# Nanobody design against a Bacteroides SRPBCC family protein

Target, an SRPBCC family protein from Bacteroides: MTTFESNIKQVQAPQSAVYAKLSDLNNLAQVKDRLPEHKVKNMTFDADTLSMQAPPIGTITLKIVAREPESCITFGTTSSPLPFDLQIHLSPVSDAECQLKLTINMEVNPFIKNMIQRPLQDGLEKMADLLAMIPYTQND

Starting nanobody, numbered sequentially along the chain: QVQLQESGGGLVQAGGSLRLSCAASGNPDGTAFIGWYRQAPGKEREFVAAIFRDGTAGYADSVKGRFTISRDNAKNTVYLQMNSLKPEDTAVYYCASYLDRYWGQGTQVTVSS

Co-folded model of the target and the binder:
Amino acid sequence: MTTFESNIKQVQAPQSAVYAKLSDLNNLAQVKDRLPEHKVKNMTFDADTLSMQAPPIGTITLKIVAREPESCITFGTTSSPLPFDLQIHLSPVSDAECQLKLTINMEVNPFIKNMIQRPLQDGLEKMADLLAMIPYTQND
Amino acid sequence: QVQLQESGGGLVQAGGSLRLSCAASGNPDGTAFIGWYRQAPGKEREFVAAIFRDGTAGYADSVKGRFTISRDNAKNTVYLQMNSLKPEDTAVYYCASYLDRYWGQGTQVTVSS
């Protein structure tokens, strides 16, 4: 089992607000229009799935498979050339701020890991940055 | 389920070239990346090269500059062009897919000095 992690991101919103927004894909679909188009153009959201293009791996489809209230949301691949789990970890900082970190867990041999490590790490970091941009305390 | 069939092995003099083919059939997700491995007598199977569907490729240090991996997605076939062959390249060459879960039967490459 190999784990990849993003850097920790500071989020200017309460942990509960971030969890509520991220634990329901319908909420994410509603805010997609407010995000930079070039960062989300390869992503689609359904009520219970998220699909994206992840070169060199290909098209990946994820579904929420576990929720730990306010602290963690786990996605599992439903369709991917390389199956993995993705977790969104939330930690409190104050009543108005929290921290967000992404992890990916997958089984890969060392040579495949070396081929995907840089683009996967870069993509994971970009996703963490994107999630930190979401206006969690604002619906307009 | 993916099925893989190697071909193109044979006997070649040192300094020569061979082109191996790996024809894949079955589940398209299982052919998103294909790797070549080789096993010499009395040795463990070792990685040679791998390629993703988009053409991104990687090589073992021992074959960089001499071997080139490529694919034809329309034919669902992966190729290994082996140039400047050496006697130490002698092995059974296998293609594999889907996190090394599916393997071909192998093709023998013999490089004579």
């Amino acid at each position: 089992m190999t784990t990849f992690e993003s850097n920790i991101k500071q989020v200017q919103a309460p942990q509960s607000a971030v969890y509520a927004k991220l634990s329901d894909l319908n909420n994410l679909a509603q805010v997609k229009d407010r995000l930079p188009e070039h960062k989300v153009k390869n992503m689609t959201f359904d009520a219970d799935t998220l699909s994206m293009q992840a070169p060199p791996i290909g098209t990946i489809t994820l579904k929420i498979v576990a929720r730990e209230p306010e602290s963690c949301i786990t996605f599992g691949t439903t369709s991917s050339p390389l199956p993995f789990d993705l977790q969104i970890h939330l930690s409190p900082v104050s009543d108005a701020e929290c921290q967000l970190k992404l992890t990916i867990n997958m089984e890969v041999n060392p040579f495949i890991k070396n081929m995907i490590q840089r683009p996967l790490q870069d993509g994971l970091e970009k996703m963490a940055d994107l999630l930190a941009m979401i206006p969690y305390t604002q619906n307009d | 389920q993916v099925q893989l069939q190697e071909s193109g092995g044979g006997l070649v003099q040192a300094g020569g070239s061979l082109r191996l083919s790996c024809a894949a059939s079955g589940n398209p997700d299982g052919t998103a990346f294909i790797g070549w491995y080789r096993q010499a007598p009395g040795k463990e199977r070792e990685f040679v090269a791998a390629i993703f569907r988009d053409g991104t490729a990687g090589y073992a240090d021992s074959v960089k500059g001499r071997f080139t991996i490529s694919r034809d997605n329309a034919k669902n076939t992966v190729y290994l062009q082996m140039n400047s062959l050496k006697p130490e390249d002698t092995a059974v060459y296998y293609c594999a897919s889907y996190l090394d879960r599916y393997w071909g039967q192998g093709t023998q490459v013999t490089v004579s000095s």

All structures and outcomes here are computed, and none is measured by experiment.

## The binder's CDR1 and CDR3

Problem: The first candidate swaps CDR1 and CDR3 residues of the starting binder, which has no reliable placement on the target. Going by predicted binding, would I regret ordering Asp29Glu + Phe33Leu + Leu99Gly?

Solution: No, it improves greatly, and this becomes the incumbent, our best design so far. Glu29 hydrogen-bonds to target Ser79, Leu33 rests against target Leu82 and Ile112, and Gly99 grazes target Pro81. Less bulk may let the loops settle, though no swap can take sole credit.

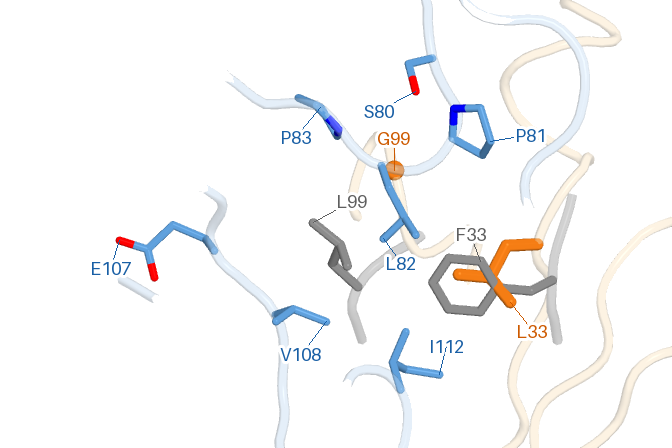
Phe33Leu + Leu99Gly near target Pro81, Leu82 and Ile112, with old side chains gray, new ones orange and target residues blue. Only one of the repeated predictions is pictured each time, with dashes for its possible hydrogen bonds; the text counts only contacts that most of the models share.

Problem: Binder Ala32 touches target Pro81. Binder Tyr98 meets target Leu82, Val108 and Ile112 and hydrogen-bonds to the Asn109 backbone. Which way does Ala32Phe + Tyr98Leu shift predicted affinity?

Solution: Sharply downward, with no dependable pose. Phenylalanine may crowd the proline, and leucine lacks tyrosine's ring and hydroxyl.

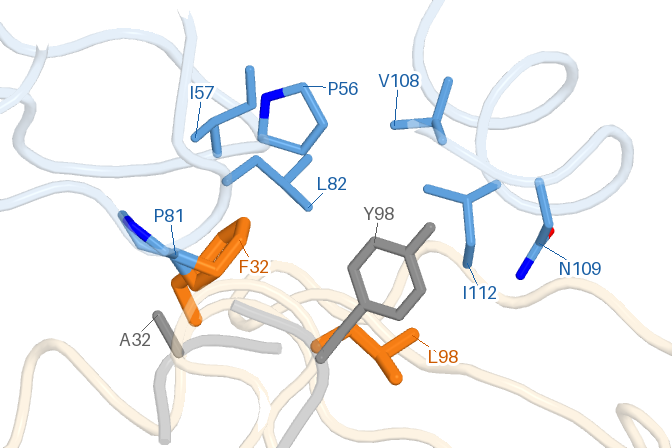
Ala32Phe + Tyr98Leu with target Pro81, Leu82, Val108, Asn109 and Ile112.

## Around the target's Pro56, Pro81 and Met115

Problem: Binder Ala57, in CDR2, just brushes target Met115. Does Ala57Val leave modelled binding better or worse than the incumbent's?

Solution: Neither; it looks about equal, and alanine stays. Valine also only brushes Met115, so its extra carbons apparently find little to cover.

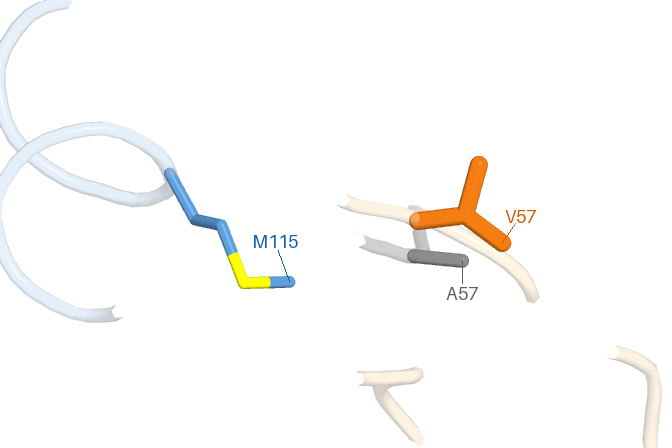
Ala57Val beside target Met115.

Problem: Binder Leu33 lies against target Leu82 and Ile112, and binder Gly99 skims target Pro81. Do the predictions make Leu33Gly + Gly99Asp a regrettable order?

Solution: Yes; binding gets much worse and the pose becomes uncertain. The pair removes a hydrophobic side chain and puts a charge near proline, and either could be costly.

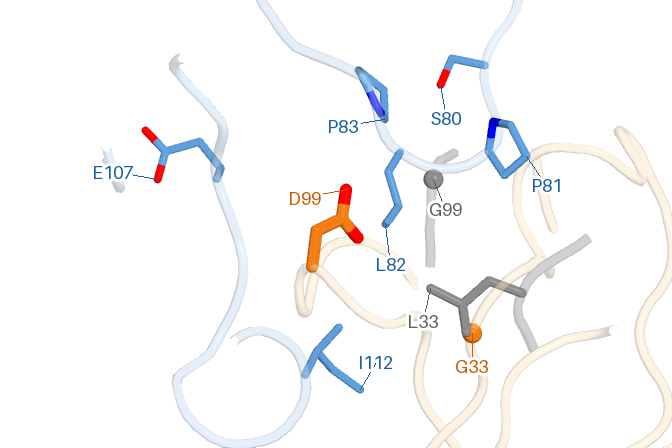
Leu33Gly + Gly99Asp with target Pro81, Leu82 and Ile112.

Problem: In CDR2, Thr56 contacts target Pro56, while Gly58 lightly meets target Met115. Where does Thr56Tyr + Gly58Leu send predicted affinity?

Solution: Far downward, leaving no trustworthy placement. Both swaps add bulk where there may be little room.

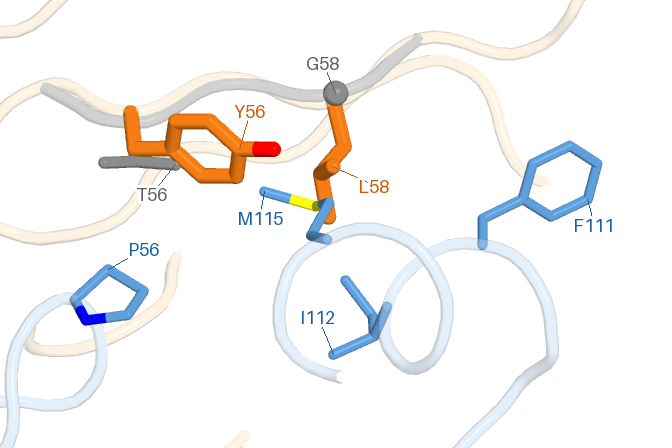
Thr56Tyr + Gly58Leu, laid onto the earlier design's pose, with target Pro56, Phe111, Ile112 and Met115.

Problem: Binder Asp54 touches target Pro56, and binder Gly58 and Gly99 graze target Met115 and Pro81, respectively. Is Asp54Ser + Gly58Leu + Gly99Val expected to bind better or worse than the incumbent?

Solution: Much worse, with no settled pose. Replacing both glycines could crowd the interface or strain the binder's backbone.

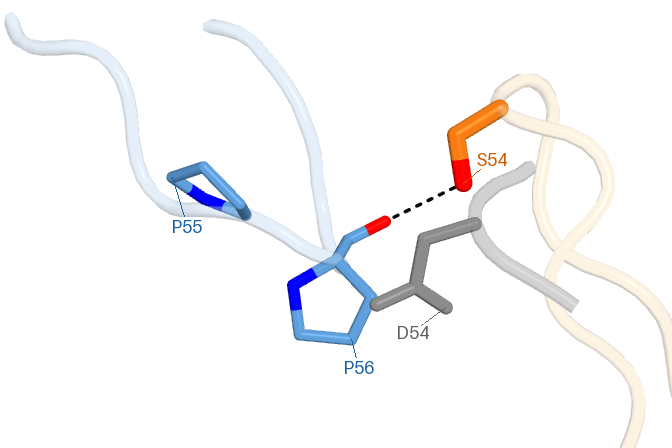
Asp54Ser beside target Pro55 and Pro56.

Problem: Binder Phe52 spans target Pro56, Ile57, Leu82, Met115 and Ile116. Binder Tyr98 still meets target Leu82, Val108, Asn109 and Ile112. Would I regret Phe52Pro + Tyr98Ala, as modelled?

Solution: Very likely; predicted binding falls steeply and the model cannot place the binder reliably. Proline may distort CDR2, while alanine gives up nearly all of Tyr98's reach.

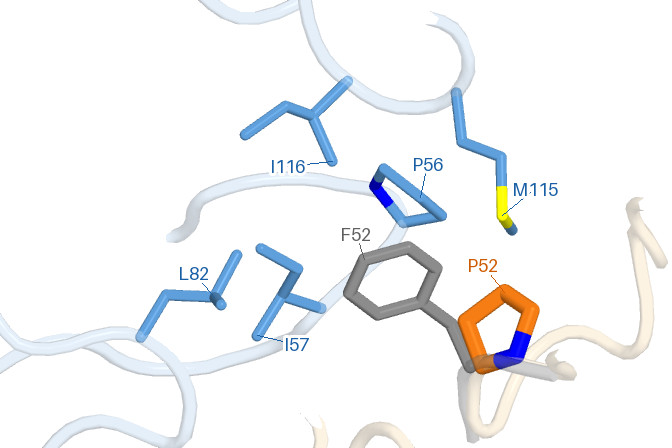
Phe52Pro with target Pro56, Ile57, Leu82, Met115 and Ile116.

## The target's Ser79 to Pro83 stretch

Problem: In CDR1, Asn27 brushes target Ser79, and Gly30 has no consistent partner. In which direction does Asn27Ser + Gly30Leu move computed affinity?

Solution: Upward, giving a new incumbent. Ser27 and Leu30 only skim target Ser79 and Ser80, respectively, so the benefit may be indirect. Binder Tyr98 gains target Ser80 and Pro83, and binder Asp100 hydrogen-bonds to target Asn109. Meanwhile, binder Glu29 loses its bond to target Ser79, and binder Phe52 leaves target Leu82.

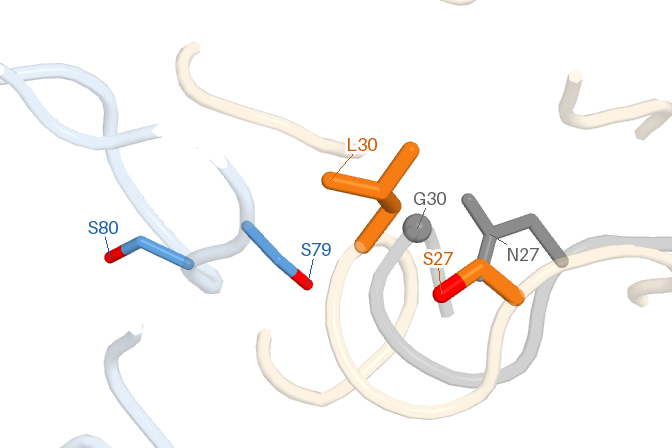
Asn27Ser + Gly30Leu beside target Ser79 and Ser80.

Problem: Binder Leu33 sits against target Leu82 and Ile112. Does Leu33Val make predicted binding better or worse?

Solution: Worse. Valine merely grazes target Pro81, and CDR2 contacts with target Pro56 and Met115 loosen, despite some gains elsewhere. Leucine probably has the length to bridge the hydrophobic pair that valine misses.

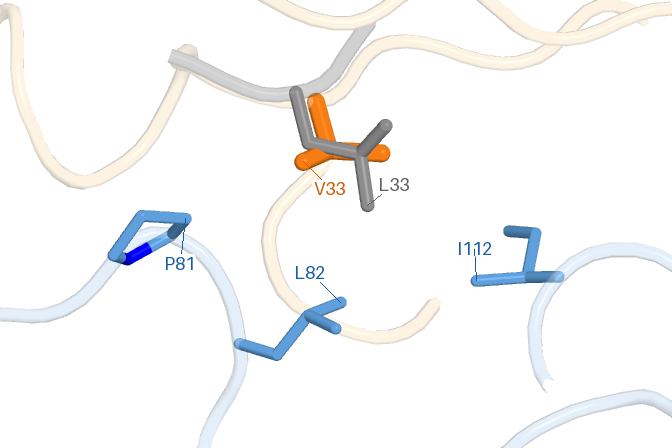
Leu33Val with target Pro81, Leu82 and Ile112.

Problem: Binder Ala50 touches target Met115, binder Tyr98 covers target Ser80 through Pro83, and binder Arg101 leans on target Pro83. Should the predictions make me regret Ala50Leu + Tyr98His + Arg101Tyr?

Solution: Probably; binding gets worse. Leu50 adds target Ile112, and His98 hydrogen-bonds to the target's Ser80 and Pro81 backbone while keeping Leu82 and Pro83. Tyr101 finds no stable partner. The smaller, more polar ring at 98 may fit less well, but the cause is not isolated.

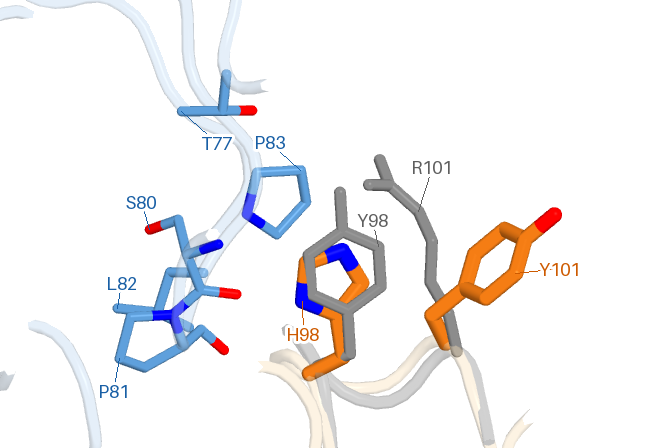
Tyr98His + Arg101Tyr with target Ser80 through Pro83.

Problem: Binder Asp54 meets target Pro56, binder Tyr98 covers target Ser80 through Pro83, and binder Gly99 skims target Pro81 through Pro83. Which way does predicted affinity go with Asp54Gly + Tyr98Phe + Gly99Asp?

Solution: Steeply down. Gly54 loses its contact, and Phe98 lets go of target Leu82. Asp99 touches that leucine and hydrogen-bonds to target Asn109, but binder Asp100 loses its own bond there. A charge against leucine is plausibly a poor trade.

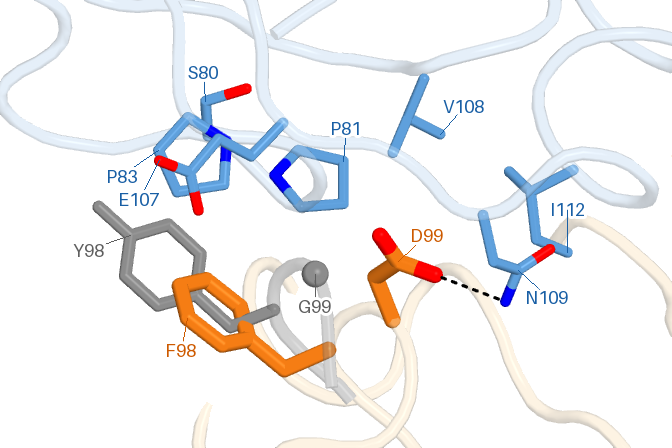
Tyr98Phe + Gly99Asp with target Ser80, Pro81, Pro83 and Asn109.

## Binder position 52 and the surrounding loops

Problem: Binder Glu29 touches target Thr59; binder Phe52 covers target Pro56, Ile57, Met115 and Ile116; binder Gly99 skims target Pro81 through Pro83. Does Glu29Tyr + Phe52Trp + Gly99Trp model better or worse than the incumbent?

Solution: Far worse, without a credible pose. So much aromatic bulk probably keeps the surfaces apart.

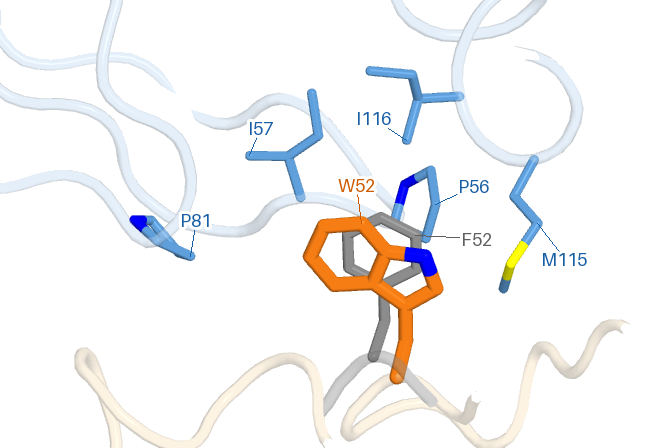
Phe52Trp with target Pro56, Ile57, Met115 and Ile116.

Problem: Binder Phe52 still covers target Pro56, Ile57, Met115 and Ile116. Judging by prediction, would I regret Phe52Val alone?

Solution: No, binding improves, and this becomes the incumbent. Valine only brushes target Ile57 and Met115. However, binder Phe47 gains target Asn109, binder Ala50 gains target Ile112, and binder Tyr98 hydrogen-bonds to target Thr77. Binder Tyr37 and Asp100 lose their bonds to target Asn109, and binder Thr56 leaves target Pro56. A compact side chain seems to let the neighbours seat better.

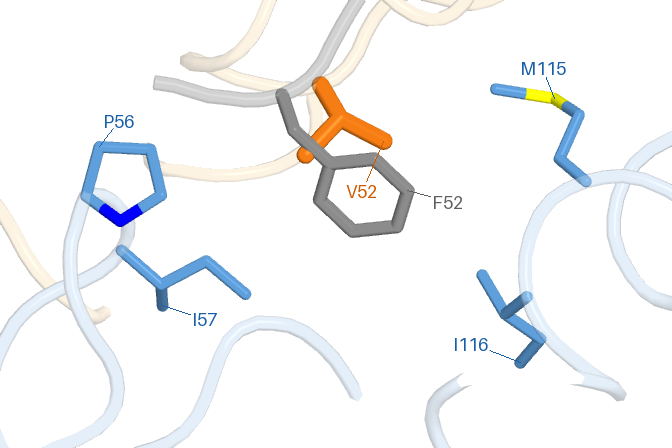
Phe52Val with target Pro56, Ile57, Met115 and Ile116.

Problem: Binder Thr56 grazes target Met115. Binder Tyr98 hydrogen-bonds to target Thr77, backbone included, and lies on Ser80, Leu82 and Pro83. How does Thr56Ile + Tyr98Phe shift expected affinity?

Solution: Strongly downward. Ile56 reaches target Pro56, and binder Tyr37 regains its bond to target Asn109. Phe98 keeps the ring contacts but cannot bond to target Thr77, making the missing hydroxyl the likelier cause, though not a proven one.

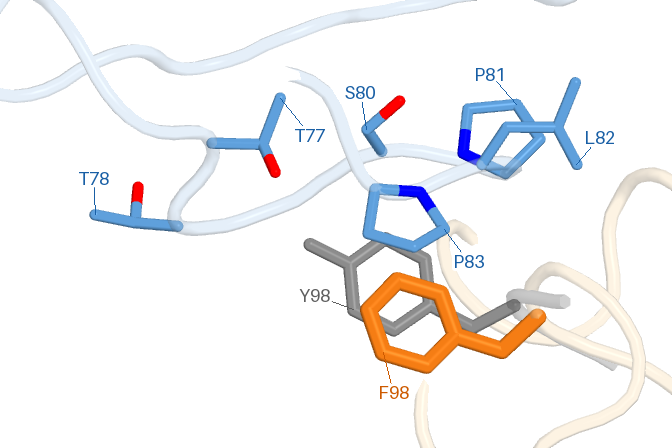
Tyr98Phe with target Thr77, Ser80, Leu82 and Pro83.

## CDR1 and CDR2 beside the target's Pro56 to Thr59

Problem: Binder Glu29 lies along target Gly58 and Thr59, hydrogen-bonding to the latter's backbone. Binder Thr31 has no regular partner, and binder Asp54 touches target Pro56. Is predicted binding better or worse with Glu29Val + Thr31Leu + Asp54Ser?

Solution: Worse. Val29 adds target Ser79 through Pro81 but loses the hydrogen bond. Leu31 finds nothing steady, and Ser54 only skims target Pro56, which binder Arg53 now engages. Binder Leu33 loses target Ile112, and binder Tyr98 loses a bond to target Thr77. These losses seem to outweigh the wider contact.

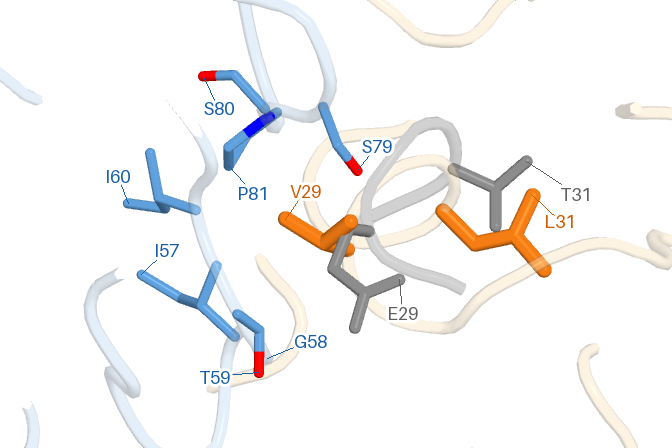
Glu29Val + Thr31Leu with target Gly58, Thr59 and Ser79 through Pro81.

Problem: Binder Pro28 brushes target Ile57, binder Tyr59 brushes target Phe111, and binder Arg101 rests on target Pro83. On modelled binding, would I regret Pro28Ile + Tyr59Met + Arg101Tyr?

Solution: No, it improves, and the candidate takes over as incumbent. Each new residue keeps its predecessor's contact, which explains little. Elsewhere, binder Glu29 gains target Ser79, and binder Arg53 settles against target Pro56 and bonds to its backbone. Removing the binder's proline might relax CDR1, but the credit cannot be divided.

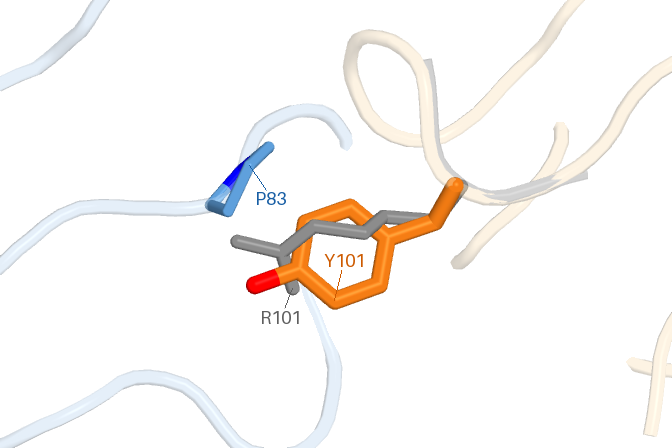
Arg101Tyr beside target Pro83.

Problem: Binder Glu29 meets target Gly58, Thr59 and Ser79, bonding to the Thr59 backbone. Binder Ala32 touches target Ile57 and Pro81, and binder Met59 grazes target Phe111. Where does Glu29Val + Ala32Gly + Met59Tyr take predicted affinity?

Solution: Far downward, and the pose shifts. Val29 has no lasting contact, Gly32 only skims target Pro56 and Ile57, and Tyr59 still grazes target Phe111. Binder Leu33 forms backbone hydrogen bonds with target Pro56 and Ile57 but leaves Leu82, and binder Ala50 and Val52 also lose hydrophobic contacts. Glu29 and Ala32 may have held CDR1 in register.

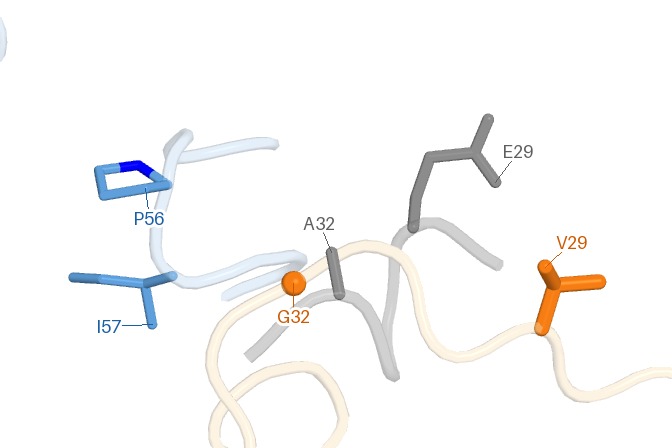
Glu29Val + Ala32Gly with target Pro56 and Ile57, the old binder laid onto the new pose.

Problem: Binder Ala50 contacts target Ile112 and Met115. Binder Tyr98 bonds to target Thr77 and covers Ser80, Leu82 and Pro83. Is Ala50Trp + Tyr98Gln predicted to bind better or worse than the incumbent?

Solution: Much worse, with no convincing placement. Tryptophan probably crowds the target's helix, and glutamine offers hydrogen bonding without a ring.

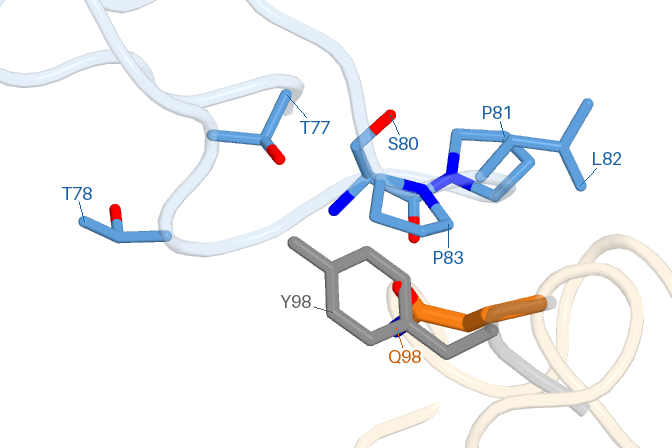
Tyr98Gln, laid onto the earlier design's pose, with target Thr77, Ser80, Leu82 and Pro83.

## What this target wants

The best design carries Asn27Ser + Pro28Ile + Asp29Glu + Gly30Leu + Phe33Leu + Phe52Val + Tyr59Met + Leu99Gly + Arg101Tyr. It has a confidently modelled interface and is predicted to bind far better than the start.

Final sequence: QVQLQESGGGLVQAGGSLRLSCAASGSIELTALIGWYRQAPGKEREFVAAIVRDGTAGMADSVKGRFTISRDNAKNTVYLQMNSLKPEDTAVYYCASYGDYYWGQGTQVTVSS

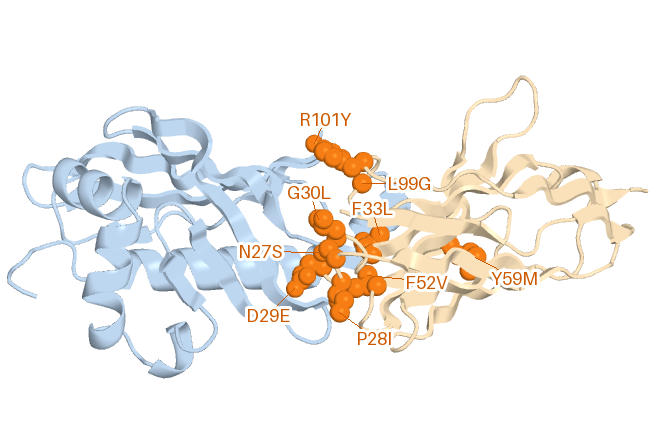
The final complex, with the target pale blue, the binder pale orange and side chains that differ from the start as orange spheres.

The predictions favor closely fitted hydrophobic side chains against the target's Ile57, Leu82, Ile112 and Met115. Binder Leu33 bridges Leu82 and Ile112, binder Ala50 meets Ile112 and Met115, and compact binder Val52 meets Ile57. The framework's Phe47 covers target Asn109, Phe111 and Ile112. The single swaps are the clearest evidence: leucine beats valine at 33, and valine beats phenylalanine at 52.

They also favor well-placed polar groups. Binder Tyr98 lays its ring on target Ser80, Leu82 and Pro83 while bonding to Thr77. Binder Glu29 and Arg53 bond to the target's backbone at Thr59 and Pro56, respectively.

Avoid replacing the binder's Tyr98, Glu29, Ala32 or Gly99, or adding bulk at its positions 50, 56 and 58. Every candidate that does so fares worse in the predictions, although each carries several swaps, so these cautions remain inferences.